# Fitting a minibinder to the strands and loops of a CheW-like domain

The surface this binder covers lies on a CheW-like domain-containing protein from Bacillota. Part of it is a patch of strands bearing aromatic and aliphatic side chains. Beside that run a largely hydrophobic, proline-containing loop and a more polar loop with serine and threonine.

Target sequence: MGTYLHFSCASHEYAISQEYVYKIVAANHQTFPIPLAKRYSQQILYEDGVWYALLDIDTLFFHTETKATYYMIMNNSTIALMVDTLLEPMELADTCWQPSTTLKDTWAYKKEKEIYLIEDILLQKRMSCYDSDDG

Starting minibinder, 72 residues: MLDVEKIKKTKAFKELKKESEKVDGYEEKMSEEQLAHILVIWVLEGKWLVSDKSNKFFEKFYDKIKKEIKNQ

Here is the predicted structure of the unmutated complex.
Amino acid sequence: MGTYLHFSCASHEYAISQEYVYKIVAANHQTFPIPLAKRYSQQILYEDGVWYALLDIDTLFFHTETKATYYMIMNNSTIALMVDTLLEPMELADTCWQPSTTLKDTWAYKKEKEIYLIEDILLQKRMSCYDSDDG
Amino acid sequence: MLDVEKIKKTKAFKELKKESEKVDGYEEKMSEEQLAHILVIWVLEGKWLVSDKSNKFFEKFYDKIKKEIKNQ
Repeated sequence: MGTYLHFSCASHEYAISQEYVYKIVAANHQTFPIPLAKRYSQQILYEDGVWYALLDIDTLFFHTETKATYYMIMNNSTIALMVDTLLEPMELADTCWQPSTTLKDTWAYKKEKEIYLIEDILLQKRMSCYDSDDG
Repeated sequence: MLDVEKIKKTKAFKELKKESEKVDGYEEKMSEEQLAHILVIWVLEGKWLVSDKSNKFFEKFYDKIKKEIKNQ
């Protein structure tokens, strides 16, 4: 059993274990552009003495831009996620995760639509694949 | 390991800052503080953040920055 934060971006829903999240802040913080950035990582955010790259996972995976209402700041990294809507947390057994039928190399929890599981390894795999493509 | 204050003092970083202001598509000039932190994130999180052109741009100045800090 684990507690997963459940959220939406521009066009899809995601889940992440709460243990990977440091804090969630409203997207009214000042951000600054990254020069010649990838479409999914356009800005940096300052919070609690640390600078974070803002990552739009919906752009990374599906080329859809999220207008963030929240930033979800990650533990032990310099990444913060762009979030549109915070949904109800989920208490899920590890066996609930199945291979996604719509996103390669991804676990998902299937309801009306797939809710994609975000893991550190998944982000690394996706970023590698995207870098080798016409981004 | 990377010290933003030492980075900002290098001649190579000042050159990086000056050259960044010539980059097409910038809406606003960045402060030295902002650019130094972007460089640190680029080193830590990786070269996936930016295009191959940007990676070459940052790589061009980063080796010089490291050498200048080492000489301090």

At the start, the binder's third helix lies across the strands, around target I44 and W51. The binder loop that follows reaches target Y40 and M127, while the second and fourth helices meet the target loop at L36.

All structures and effects here are computed: a model's assessment of the interface decides each outcome, and nothing is measured in an assay. Each mutant is made from the best design so far, called the reference, and compared with it. Residues belong to the binder unless marked as the target's.

## 1. E45→M, S51→L and S54→E

Does this mutant bind the target better or worse than the reference?

Prediction: Worse; modelled binding drops.

In the reference, E45 on the third helix hydrogen-bonds to the side chain and backbone of target T78, which methionine cannot mimic. S54 on the fourth helix bonds to the backbone of target L36, and loop residue S51 grazes target L36 and K38. The mutant has no reliable placement on the target, so the cost of each edit is unknown.

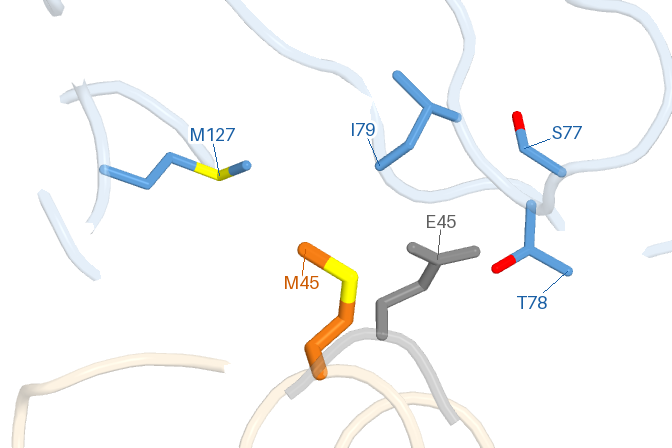
E45→M overlaid on the reference pose, with the old side chain gray, the new one orange, and target S77, T78, I79 and M127 blue. In every panel, a dashed line is a polar contact in that particular model; only those that persist from model to model count as bonds in the text.

## 2. E45→R and V50→F

Is this pair likely to gain or lose affinity?

Prediction: Likely to lose affinity.

Arginine reverses the charge at position 45 and cannot accept hydrogen bonds from target T78 as glutamate can. Phenylalanine enlarges a loop residue that only brushes target I34 and K38. Where either new side chain settles is uncertain.

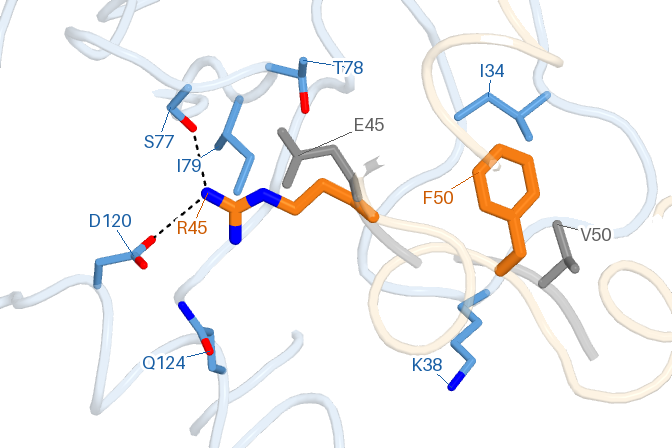
E45→R and V50→F, with target I34, K38, T78 and I79.

## 3. I41→T and E45→T

Might this mutant be expected to bind more poorly?

Prediction: Yes, poorer binding is expected.

I41, on the third helix, rests against target I44, W51 and Y52. Threonine offers that patch less hydrophobic surface, and at position 45 it may be too short to reach target T78. Both ideas are inferences, since the modelled complex is unreliable.

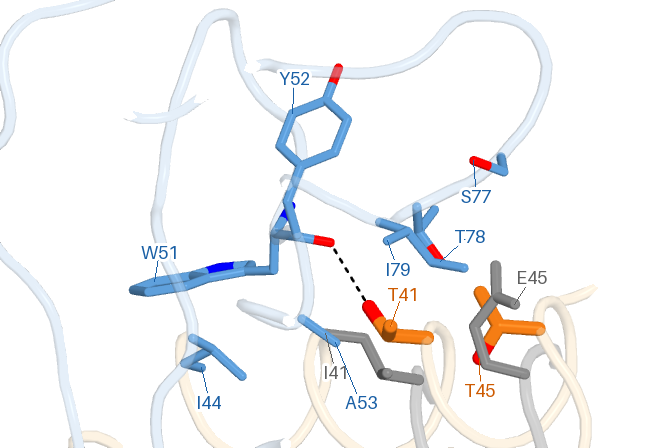
I41→T and E45→T, with target I44, W51, Y52 and T78.

## 4. H37→D, K47→R and V50→L

Are these edits favourable or unfavourable for binding?

Prediction: Unfavourable, as modelled.

H37, on the third helix, lies against target W51 and hydrogen-bonds to it. Aspartate replaces its ring with a short, charged group. In the binder loop, K47 has no lasting target contact and V50 only a marginal one. That makes position 37 a suspect, but there is no trustworthy pose to confirm it.

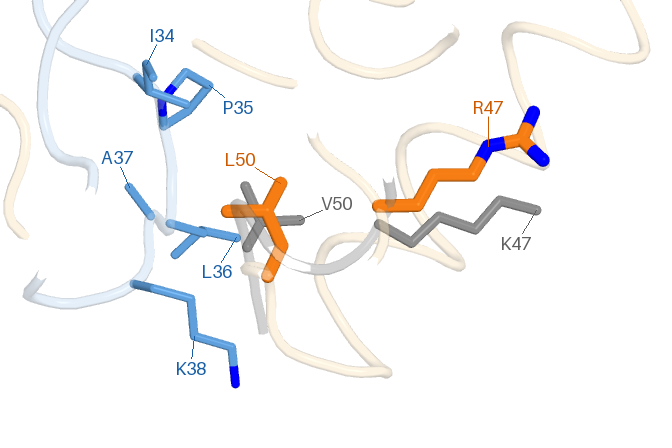
V50→L and K47→R overlaid on the reference pose, beside target I34 through K38.

## 5. H37→E

Is binding better after this edit, or not?

Prediction: No, it is computed to be worse.

This time position 37 changes alone, and the binder again lacks a dependable placement. Glutamate can accept a hydrogen bond but has no flat ring to lay against target W51. The missing ring, the added negative charge or both may be responsible.

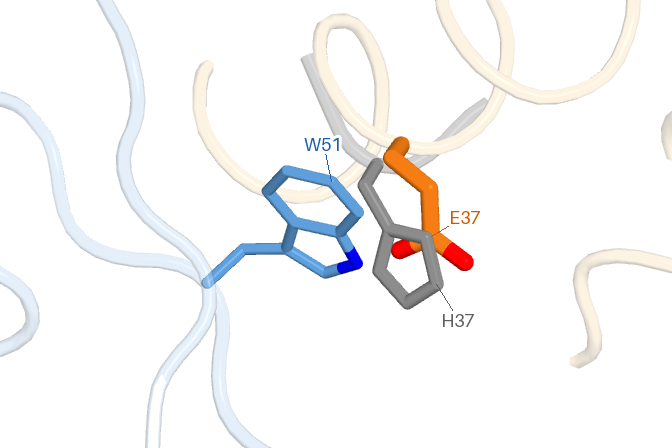
H37→E beside target W51.

## 6. Y26→I, Q34→N and L49→K

Would one anticipate weaker binding from this mutant?

Prediction: Yes, far weaker binding is anticipated.

In the reference, loop residue Y26 leans on target P35, and Q34 on the third helix meets target F32. L49, in the later loop, skims target K38, S41 and A53. The edits remove a ring, shorten an amide side chain and add a charge. With the resulting pose uncertain, their effects cannot be separated.

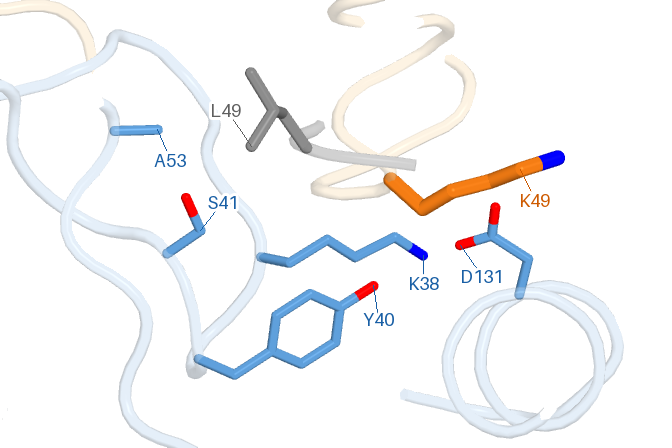
L49→K overlaid on the reference pose, near target K38, Y40, S41 and A53.

## 7. L49→G, V50→F and S54→L

If you order this mutant, should you expect better or worse binding?

Prediction: Worse; binding is expected to drop.

Glycine removes the side chain at position 49 and may loosen the binder loop, just as its neighbour becomes bulkier. Leucine cannot keep the side-chain hydrogen bond from S54 to the backbone of target L36. No convincing pose emerges to show which change matters.

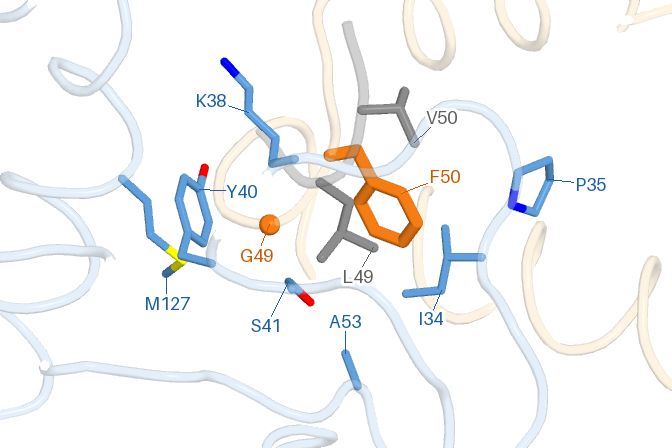
L49→G and V50→F, with target I34, K38, S41 and A53.

## 8. H37→Y

Is tyrosine here likely to gain or lose affinity?

Prediction: Likely neither; affinity probably holds.

Y37 still lies against target W51, but its hydrogen bond goes to the backbone of target G49. It also touches target V50, and binder M30 picks up target F32. Set beside the acidic replacements, this suggests that a ring suits position 37. The starting design remains the reference.

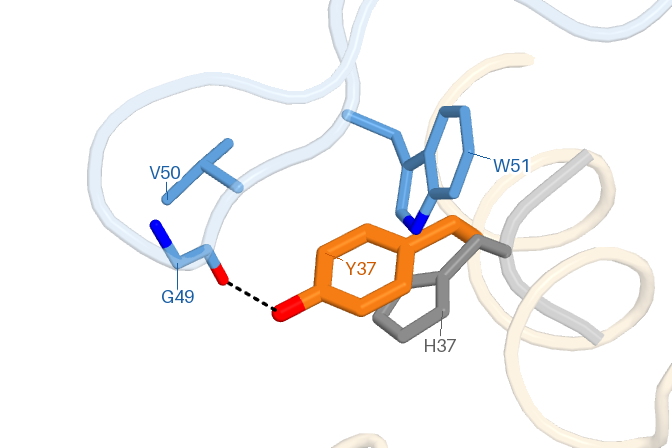
H37→Y with target G49, V50 and W51.

## 9. Q34→Y, I41→Y and S54→N

Might these edits be expected to weaken binding?

Prediction: Yes, weaker binding is expected.

Tyrosines add bulk to the third helix where it meets target F32 and the patch of target I44, W51 and Y52. Asparagine changes the reach of the group that bonds to the backbone of target L36. Crowding is plausible, though the structure is too uncertain to show it.

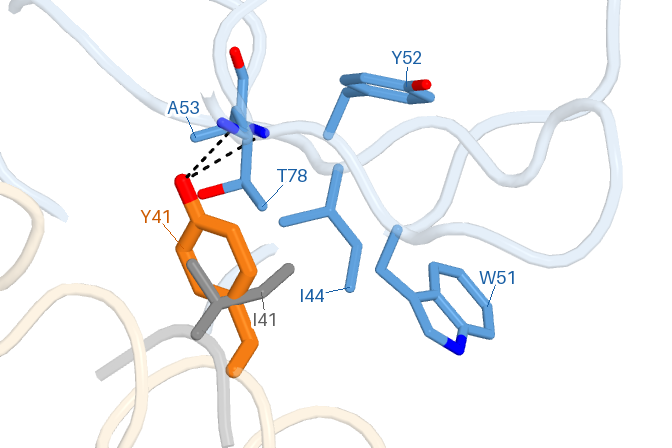
I41→Y among target I44, W51, Y52, A53 and T78.

## 10. Q34→R

Is this edit favourable or unfavourable for binding?

Prediction: Neither; it looks neutral in the model.

Arginine rests against target F32 just as glutamine does. Both have a flexible carbon stem, which may matter more here than the polar tip. The edit is not carried forward.

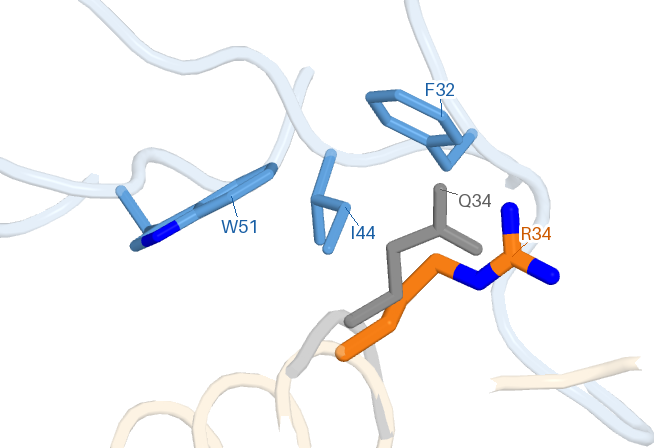
Q34→R with target F32, I44 and W51.

## 11. V50→F

Is binding better with this edit alone, or not?

Prediction: Yes, it is predicted to be far better.

Where valine barely reaches target I34, phenylalanine packs against it. The pose shifts, and L49 gains contact with target S41. The larger hydrophobic side chain probably fills space that valine leaves open. The losses in mutants 2 and 7 therefore seem to depend on their accompanying edits. This mutant becomes the reference.

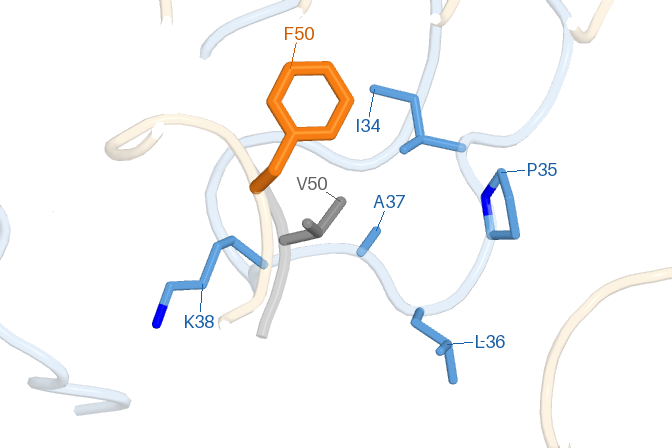
V50→F beside target I34, P35, L36, A37 and K38.

## 12. Y26→R

Would one anticipate this mutant binding less well than the reference?

Prediction: Yes, weaker binding is anticipated.

Y26 covers target P35 and L36 in the reference, whereas arginine moves to target P33. D24 and I38 gain contacts along that target loop, but W48 stops packing against target Y40, and K53 leaves target L36. A flexible, charged side chain may suit this nonpolar spot less well than a ring.

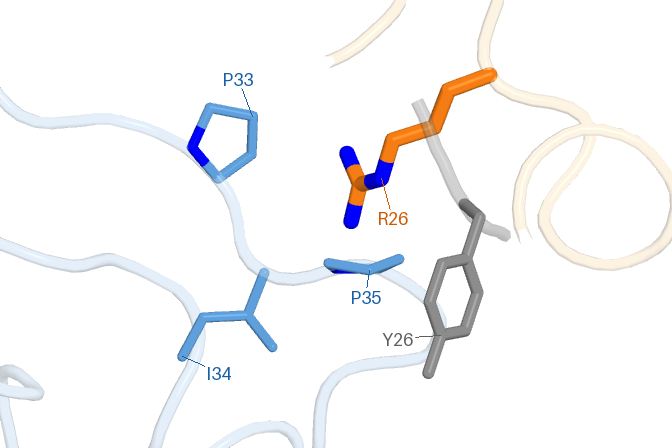
Y26→R with target P33, I34 and P35, the old binder overlaid on the new pose.

## 13. Y26→L

Does leucine here make the binder better or worse?

Prediction: Far worse; modelled binding drops sharply.

The tyrosine that covers target P35 and L36 is gone, and the binder can no longer be placed with confidence. Hydrophobicity alone is apparently insufficient, and in this reference the ring's shape or reach may matter. Y26 stays.

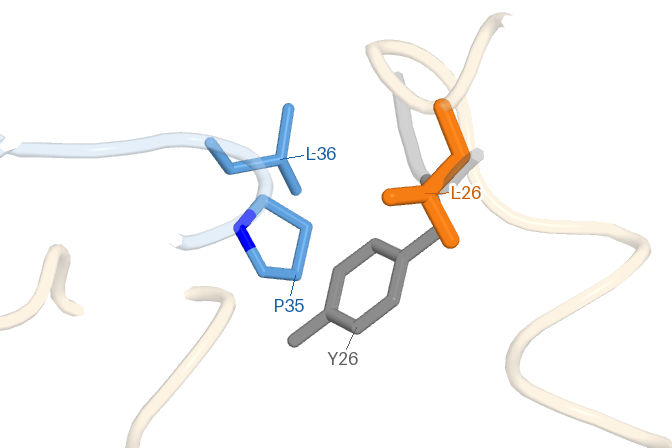
Y26→L overlaid on the reference pose, beside target P35 and L36.

## 14. S20→V and S54→L

Is replacing these serines likely to gain or lose affinity?

Prediction: Likely to gain a great deal of affinity.

S20, on the second helix, has no steady target contact, while S54 now hydrogen-bonds to the backbone of target P35. Both replacements pack against that proline. D24 and F57 gain target L36, and I38 gains target I34. Meanwhile Y26 lets go of target P35 and L36, and I41 of target I44.

Nonpolar cover for this loop seems worth more than the lost hydrogen bond, though neither edit is isolated and S54→L also appears in the weaker-ranked mutant 7. Both edits join F50 in the new reference.

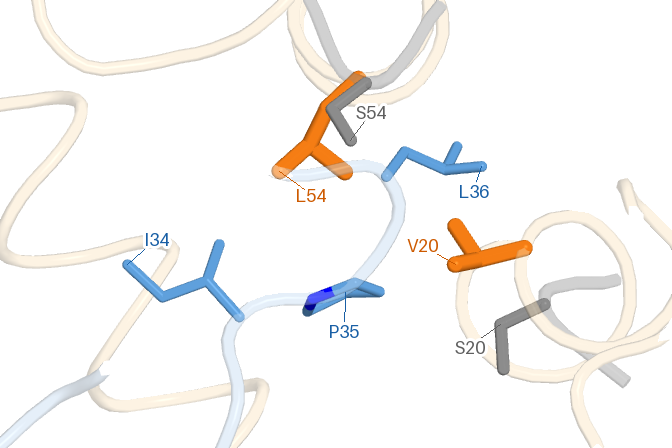
S54→L and S20→V around target I34, P35 and L36.

## 15. D24→S, L44→K and F57→I

Might this mutant be expected to bind more poorly?

Prediction: No; it is expected to bind better.

On the third helix, L44 only grazes target T78, while lysine lies along target S77 and T78. Its long stem and charged tip may suit that polar loop. S24 on the second helix keeps contact with target L36, which I57 on the fourth now scarcely touches. L49 gains packing against target S41 and A53. The credit belongs to the set, and all three edits enter the reference.

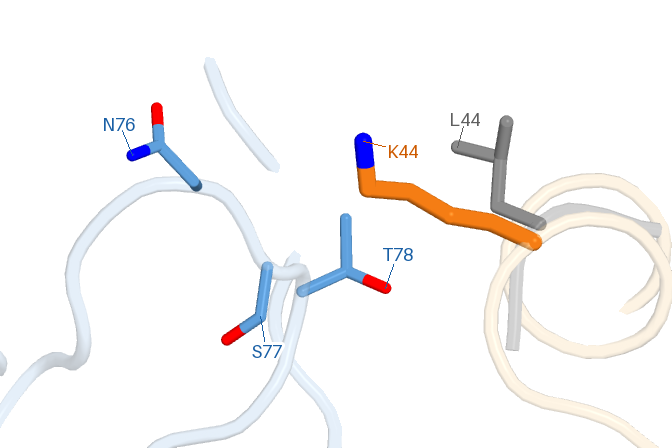
L44→K beside target N76, S77 and T78.

## 16. S24→V, I38→F and S51→Q

Is this combination favourable or unfavourable for binding?

Prediction: Strongly unfavourable, as computed.

V24 and, on the third helix, F38 each add target P35 to their contacts. Q51 bonds to target L36 backbone to backbone, bonds to the backbone of target A37, and packs against both. L49 gains a backbone bond to target K38. However, V20 loses target P35, and Q34 loses target F32 and I44. The added bulk may displace useful neighbours, but the contacts do not clearly explain so large a fall.

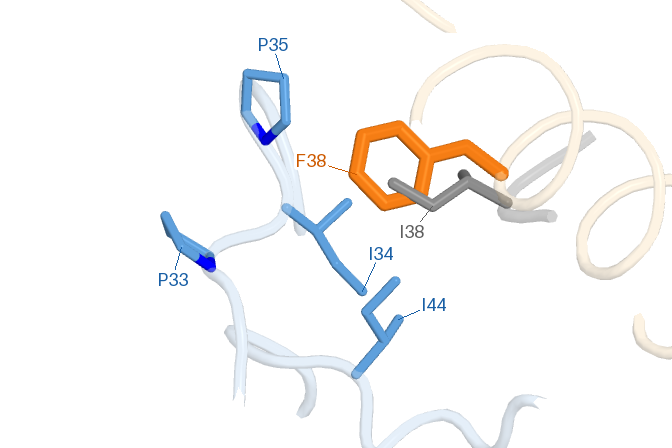
I38→F with target P33, I34, P35 and I44.

## 17. V23→T, I41→T and E45→G

Is binding better after these edits, or not?

Prediction: No, it is predicted to be far worse.

T23 on the second helix keeps valine's contact with target L36. The packing of I41 against target W51, Y52, A53 and T78 fades to glancing contact at most, and G45 loses the hydrogen bonds to target T78. W48 stops packing against target Y40 and L55, while L49 gains target I79 and M127. A loosened third helix is the likely cause, although no edit is isolated. The reference is unchanged.

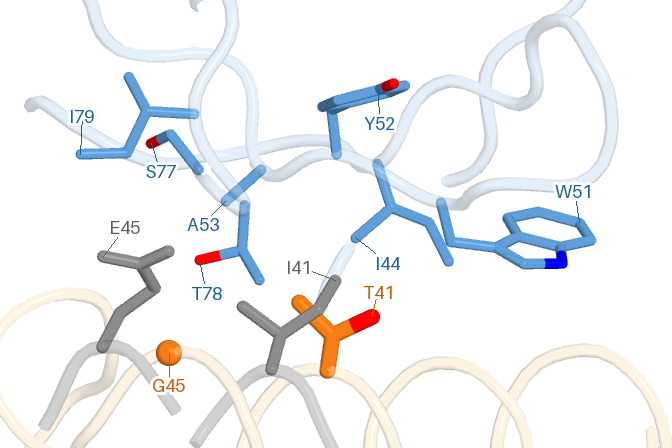
I41→T and E45→G, with target W51, Y52, A53, T78 and I79.

## What this target wants

The best design overall is mutant 15, which carries S20→V, D24→S, L44→K, V50→F, S54→L and F57→I. It is predicted to bind far better than the start, with a confidently modelled interface.

Final sequence: MLDVEKIKKTKAFKELKKEVEKVSGYEEKMSEEQLAHILVIWVKEGKWLFSDKLNKIFEKFYDKIKKEIKNQ

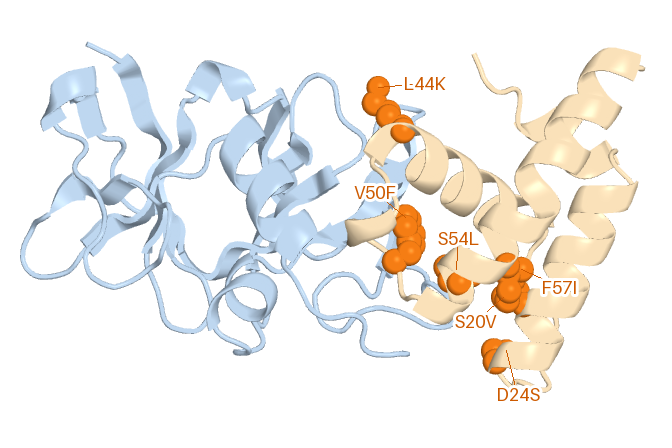
The whole final complex, with the target pale blue, the binder pale orange and side chains that differ from the start as orange spheres.

The predictions favour hydrophobic cover for target I34, P35 and L36. Phenylalanine at binder position 50 is the clearest case, followed by V20 and L54 as a pair, with V23 and I38 alongside. Over the target's strands, they favour isoleucine at 41 and a ring, histidine or tyrosine, at 37. Position 34 accepts glutamine or arginine against target F32.

At target T78, the favoured design keeps E45 for hydrogen bonding, with K44 beside it. W48 and L49 supply nonpolar packing and backbone hydrogen bonds at target Y40 and S41, although W48 is never varied.

The predictions argue against an acidic residue at 37 and against replacing Y26 while it covers the target's proline. Every mutant that changes I41, E45 or L49 also fares worse, always in company with other edits. Enlarging positions 24, 38 and 51 together is disfavoured too, even though it creates new contacts.